# Substitutions in a minibinder against an L,D-transpeptidase domain protein

The starting design is a 64-residue, four-stranded minibinder that pairs edge to edge with strands of its target, an L,D-TPase catalytic domain-containing protein from Bacillota. All structures and binding changes here are computed predictions rather than experimental observations.

Target: MREVSIKVDRMEGDVFWDGKTAEFKPRSVFLPGETYDVLVEGTSAYGQKMEPYAFRFTAKPLEDRLWVQVDLKPLQKVVVYRGNKIVKTMLASAGKPGPDTETPRGYFTVKDRGVWFFSERFGQGAFYWVRIKDNYLFHSMPRDRDKNIIEEEYEKLGIPASHGCVRLKDEDAKWFYENIPEGTLVVIHD

Starting design: MPEEYEIEDEPIPIVYLKVVDAEIESVEMEPPKSPRTSAESKTEPVNDNEAKLTITLSTYRRRR

Computed backbone of the complex, before any changes:
Amino acid sequence: MREVSIKVDRMEGDVFWDGKTAEFKPRSVFLPGETYDVLVEGTSAYGQKMEPYAFRFTAKPLEDRLWVQVDLKPLQKVVVYRGNKIVKTMLASAGKPGPDTETPRGYFTVKDRGVWFFSERFGQGAFYWVRIKDNYLFHSMPRDRDKNIIEEEYEKLGIPASHGCVRLKDEDAKWFYENIPEGTLVVIHD
Amino acid sequence: MPEEYEIEDEPIPIVYLKVVDAEIESVEMEPPKSPRTSAESKTEPVNDNEAKLTITLSTYRRRR
Repeated sequence: MREVSIKVDRMEGDVFWDGKTAEFKPRSVFLPGETYDVLVEGTSAYGQKMEPYAFRFTAKPLEDRLWVQVDLKPLQKVVVYRGNKIVKTMLASAGKPGPDTETPRGYFTVKDRGVWFFSERFGQGAFYWVRIKDNYLFHSMPRDRDKNIIEEEYEKLGIPASHGCVRLKDEDAKWFYENIPEGTLVVIHD
Repeated sequence: MPEEYEIEDEPIPIVYLKVVDAEIESVEMEPPKSPRTSAESKTEPVNDNEAKLTITLSTYRRRR
């Protein structure tokens, strides 16, 4: 085979072909309990097409299990699920691109939380913070030392703006703080 | 088998599965249309939260 394509219904992805093996790498997350159809096609160096091959797979259902998706592709959002059902969708602002400011991608679990913090380094604080890793938090929109809204930062909701934390609208941050328990799985992707 | 067969090279598609909790419930394989083609699946975890699904297509051809 000279060319190979792999298409997965309802899932964007990249196909990598090395002459022997074709890999499909999804750009998002396959939802729990969902079934996805896969179509594999190929064309030889002489323009001959292989017979298309189809299969399907089903991701493990999580029933009532709560989990969180952070989609870093603008407009950025946080989606809370139970299994494959959406509980809440929240507009978000995560870290600016760059090695010192980007939000980590991958799989995390909710750790500790608190009502307020202030960072001397950045001159910013926020309410309703929830830790996922190191100094990476979900929290409200940023405020100054006196807890006043920083207007220019508030206007950036939905686009990358932070030093790595995931900013939420104040009422959404409060909801997340109150409703998302420690140990809840968080998936961060772009 | 009454005749000797040779396996031809075929692409081996690998589907990386970013799934919550790195588990696949099921894989449903369509029978290949050609009677000389077989298809196999294998699922293996890549890490705690991601799995790899490998589909191997093998085509057998009669010797001449």

The binder's first strand makes backbone hydrogen bonds with target Lys20, Ala22, Phe24 and Phe30, and its second with target Arg56 and Thr58. The loop between them presents acidic side chains to target Lys60, while the fourth strand lies against target Tyr53, Phe55 and Phe57. Each candidate is made from the best design so far, the parent. Residues belong to the binder unless assigned to the target.

1. Predicted affinity after changing proline 11 to aspartate and tyrosine 16 to glutamate stands far below the parent's. In the parent's first strand, Pro11 rests on target Val4 and Trp17, and Tyr16 lies across target Glu23 and Lys25. The candidate cannot be placed reliably. Two acids may be poor replacements for that ring packing, but their effects cannot be separated.

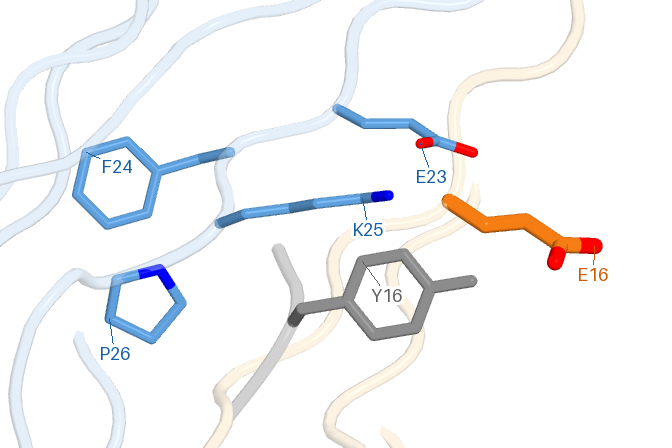
Tyrosine 16 to glutamate, laid onto the parent's pose, with the old side chain gray, the new one orange, and target Glu23, Phe24, Lys25 and Pro26 blue. These views use one predicted model apiece and draw its polar contacts as dashes; only those that persist from model to model count as bonds in the text.

2. For binding to the target, isoleucine 24 to valine is predicted to be roughly neutral, and the parent stays. This loop residue leans on target Phe57, whereas valine only grazes it, which suggests that the contact contributes little.

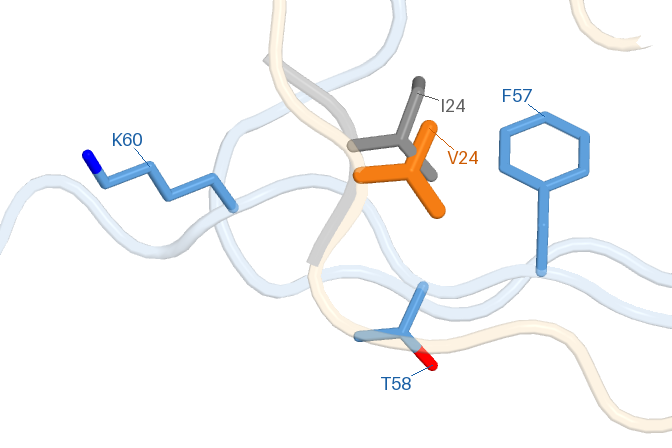
Isoleucine 24 to valine, with target Phe57, Thr58 and Lys60.

3. Isoleucine 55 to valine is predicted to reduce affinity sharply compared with the parent. Ile55, on the fourth strand, sits against target Tyr53 and Phe55. Removing a methyl group could leave a gap among these rings, though the candidate has no dependable bound structure to confirm this.

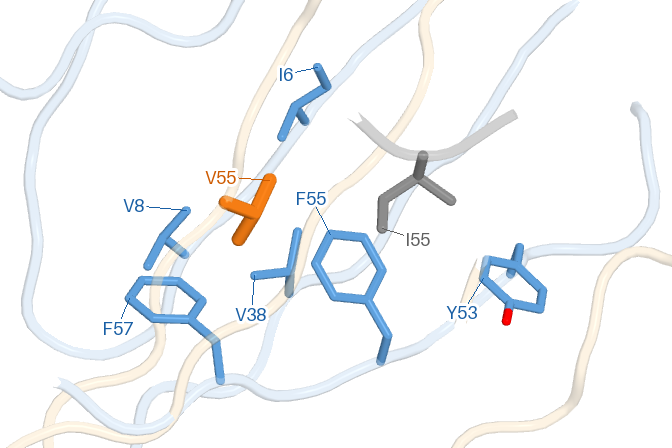
Isoleucine 55 to valine, laid onto the parent's pose, with target Tyr53, Phe55 and Phe57.

4. With proline 13 changed to valine, affinity is estimated to be much higher than the parent's. Proline touches target Val40; valine keeps that contact and also reaches target Ile6. Its branched side chain suits a strand far better than proline's ring, so both packing and backbone geometry probably gain. This candidate becomes the parent.

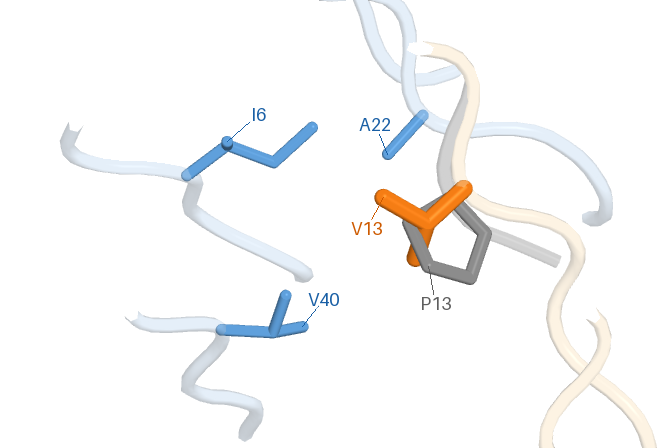
Proline 13 to valine, with target Ile6, Ala22 and Val40.

5. Modelled affinity after changing proline 11 to aspartate and serine 41 to isoleucine stands above the parent's. Ser41, on the third strand, has no consistent target partner, whereas isoleucine meets target Phe55. Asp11 gives up proline's packing against target Met1 and Trp17 and only skims the surface. The new hydrophobic contact is a plausible cause, although neither substitution is tested alone. Both are carried forward.

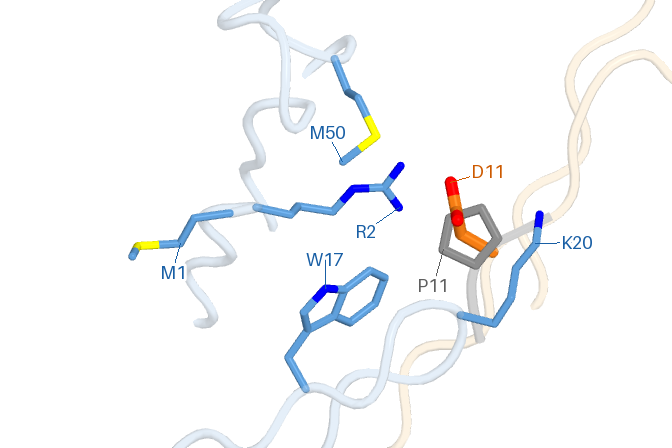
Proline 11 to aspartate, with target Met1, Trp17, Lys20 and Met50.

6. For predicted binding, asparagine 49 to glutamine is strongly detrimental. Both amides reach from their loop to target Tyr107 and Leu185, but neighboring Glu50 loses its hydrogen bond to that tyrosine. The extra methylene may disturb the local fit.

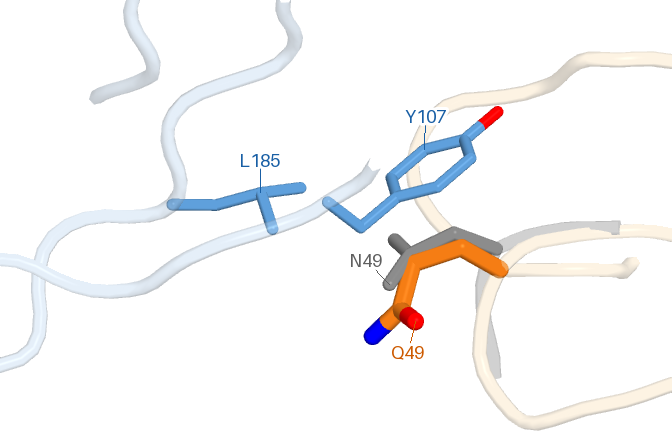
Asparagine 49 to glutamine, with target Tyr107 and Leu185.

7. Valine 15 to alanine with glutamate 25 to aspartate is predicted to reduce affinity greatly. Val15, on the first strand, rests against target Phe24, which alanine hardly reaches. On the second strand, Asp25 retains glutamate's contacts with target Thr58 and Pro61. Lost cover over the phenylalanine therefore seems the likelier cause, without being isolated.

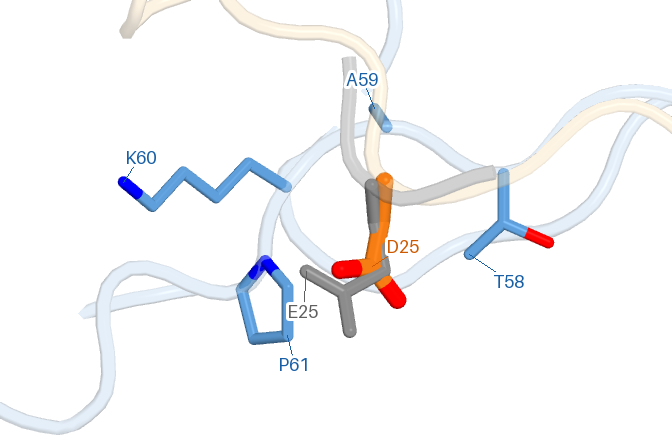
Glutamate 25 to aspartate, with target Thr58, Ala59, Lys60 and Pro61.

8. With tyrosine 16 changed to lysine and lysine 18 to arginine, affinity is estimated to be much lower than the parent's. Lys16 replaces a hydrogen bond to target Glu23 with a salt bridge, but loses the packing against target Lys25. Arg18 stops packing against target Pro26 and Ser28, hydrogen bonds to their backbones, and extends to target Val187 and His189. The new contacts apparently fail to compensate for the old.

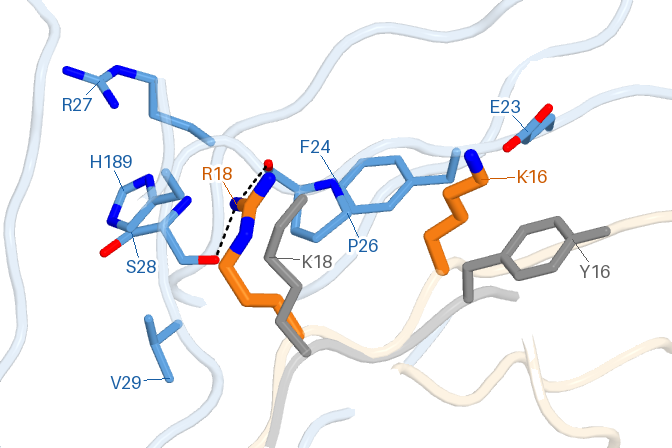
Tyrosine 16 to lysine and lysine 18 to arginine, with target Glu23, Pro26, Ser28 and His189.

9. Computed affinity after changing lysine 18 to arginine alone stands below the parent's. Arginine again trades packing against target Pro26 and Ser28 for target Val187 and His189, and Glu50 loses its hydrogen bond to target Tyr107. The slimmer lysine may fit this target loop better. The loss is smaller than in candidate 8, suggesting that Lys16 adds a cost there.

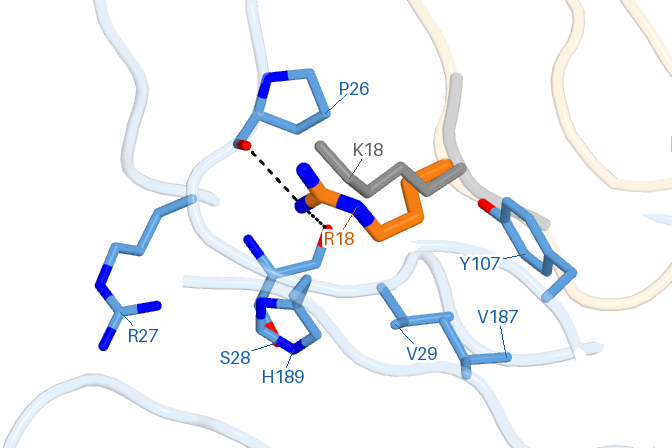
Lysine 18 to arginine, with target Pro26, Ser28, Val29, Val187 and His189.

10. For binding, aspartate 21 to glycine is expected to be strongly detrimental. Asp21 lies against target Lys60 and forms a salt bridge with it, while glycine makes no lasting contact. Losing the charge pair probably hurts, and glycine may also loosen the loop.

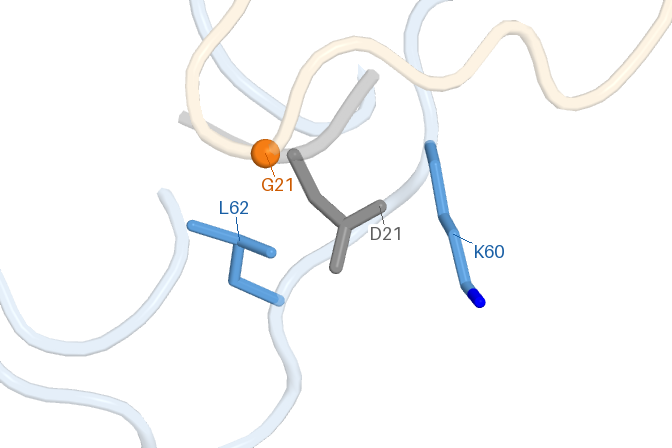
Aspartate 21 to glycine, with target Lys60 and Leu62.

11. Valine 13 to leucine with asparagine 49 to phenylalanine is predicted to reduce affinity sharply. Leucine keeps the contact with target Val40 but loses target Ile6, while Phe49 meets target Tyr107 and Leu185 as asparagine does. Either larger side chain could be a poor fit, and the pair does not reveal which.

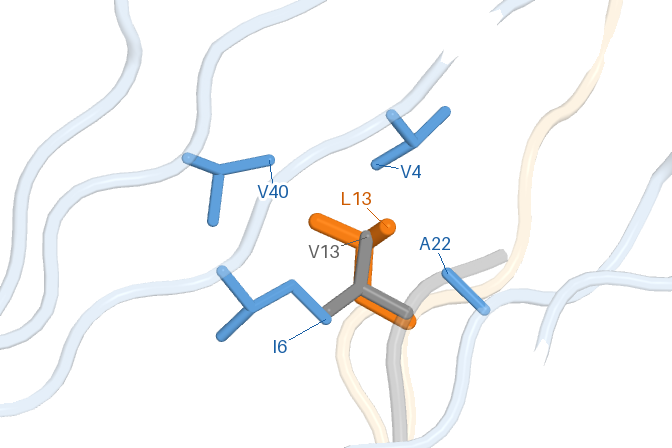
Valine 13 to leucine, with target Val4, Ile6, Ala22 and Val40.

12. With tyrosine 16 changed to leucine and glutamate 28 to arginine, estimated affinity is far lower than the parent's. Leucine still touches target Lys25 but loses both the packing and the hydrogen bond with target Glu23. Arg28 preserves the second strand's backbone pairing with target Arg56, yet puts a positive side chain against another. Either change could account for the drop.

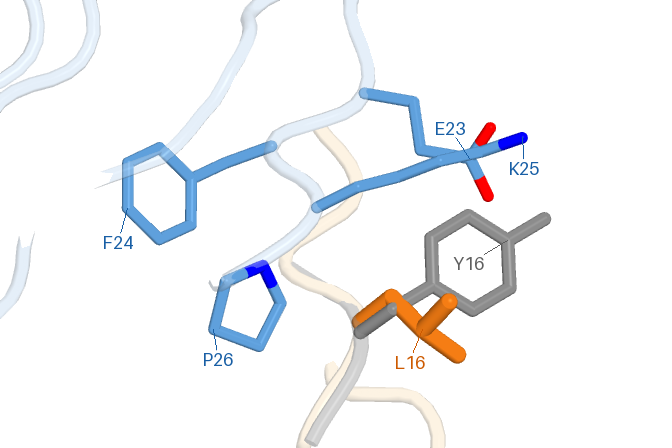
Tyrosine 16 to leucine, with target Glu23, Phe24, Lys25 and Pro26.

13. Predicted affinity after changing tyrosine 16 to lysine and leucine 53 to isoleucine stands about level with that of the parent, which is retained. Lys16 forms a salt bridge with target Glu23 but sits near target Lys25, so attraction and repulsion may partly cancel. Ile53 keeps leucine's fourth-strand contacts with target Phe55 and Phe57, and might also mask a cost at position 16.

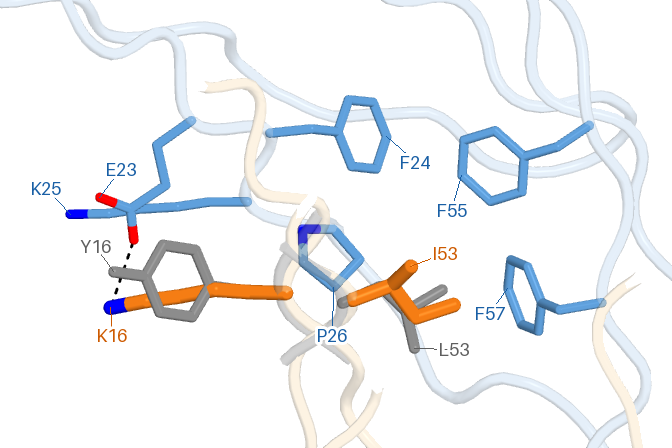
Tyrosine 16 to lysine and leucine 53 to isoleucine, with target Glu23, Lys25, Phe55 and Phe57.

14. For modelled binding, aspartate 21 to glutamine with glutamate 30 to serine is detrimental. Glutamine lies against target Lys60 and Leu62 but cannot form the salt bridge. Loop position 30 only brushes target Tyr53 and Ala54 with either side chain, so the missing charge at 21 is the more plausible explanation, consistent with candidate 10.

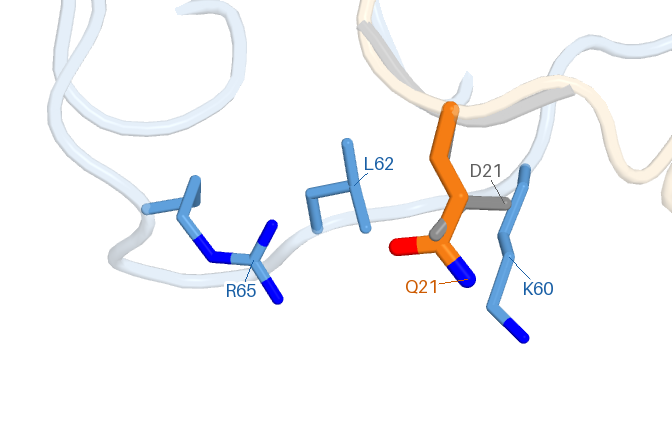
Aspartate 21 to glutamine, with target Lys60, Leu62 and Arg65.

15. Asparagine 49 to histidine is predicted to roughly preserve affinity, and the parent stays. Histidine keeps the contacts with target Tyr107 and Leu185 and, unlike glutamine, leaves Glu50's hydrogen bond intact. Its compact polar ring may mimic asparagine's amide.

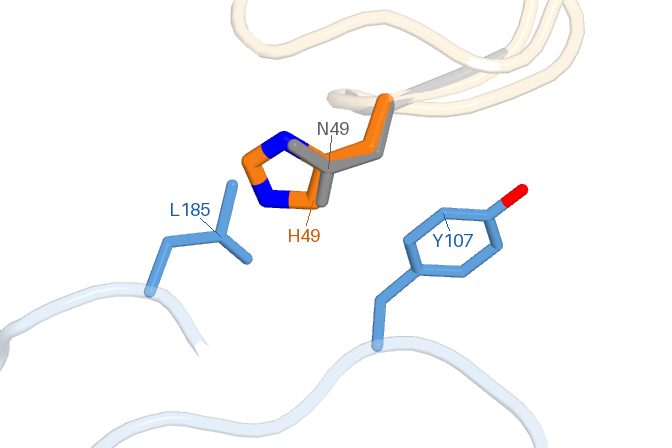
Asparagine 49 to histidine, with target Tyr107 and Leu185.

16. With isoleucine 12 changed to proline and lysine 18 to arginine, affinity is estimated to be much lower than the parent's. Ile12 makes backbone hydrogen bonds with target Lys20 and Ala22; proline, lacking an amide hydrogen, keeps only the latter. Arg18 again extends to target Val187 and His189. Since arginine alone costs less, the interrupted strand pairing probably adds to the loss.

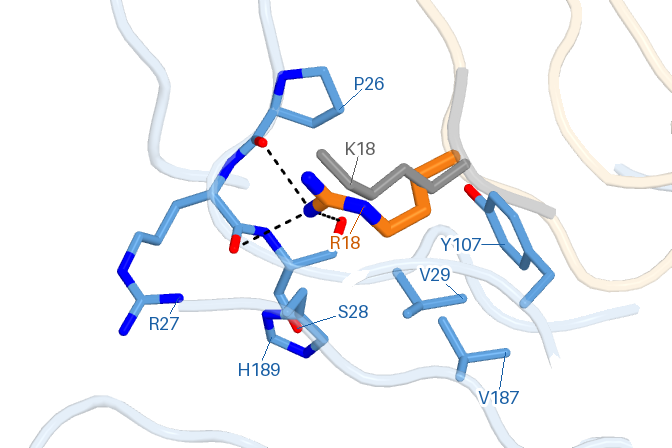
Lysine 18 to arginine, with target Pro26, Arg27, Ser28, Tyr107, Val187 and His189.

The best design overall is candidate 5, which carries proline 11 to aspartate, proline 13 to valine and serine 41 to isoleucine. It is predicted to bind far better than the starting design, with a confidently modelled interface.

Final design: MPEEYEIEDEDIVIVYLKVVDAEIESVEMEPPKSPRTSAEIKTEPVNDNEAKLTITLSTYRRRR

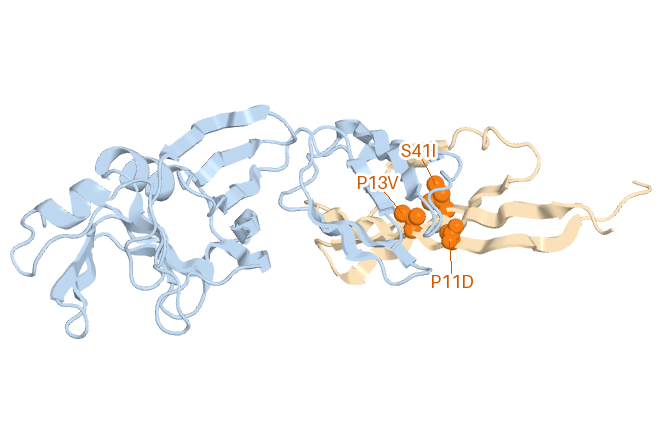
The final complex, with the target pale blue, the binder pale orange, and side chains that differ from the start as orange spheres.

The predictions favor a binder that pairs its backbone with both target strand edges and covers the neighboring hydrophobic surface closely. That means valine at 13 against target Ile6 and Val40, and isoleucine at 55 against target Tyr53 and Phe55. Paired substitutions also point, less firmly, to valine at 15 over target Phe24 and isoleucine at 41 over target Phe55.

Around this packing, they favor aspartate at 21 for target Lys60, lysine at 18 along the target loop around Ser28, and asparagine or histidine at 49 beside target Tyr107. At 16, tyrosine remains the best-supported partner for target Glu23 and Lys25, with lysine tolerated in one pairing. They argue against proline at 13 and probably 12, shortening the hydrophobic strand residues, removing the charge at 21, and introducing arginine at 18 or glutamine at 49. Even a conservative substitution depends on its setting: isoleucine to valine is predicted to change little at loop position 24, but to be very costly at strand position 55.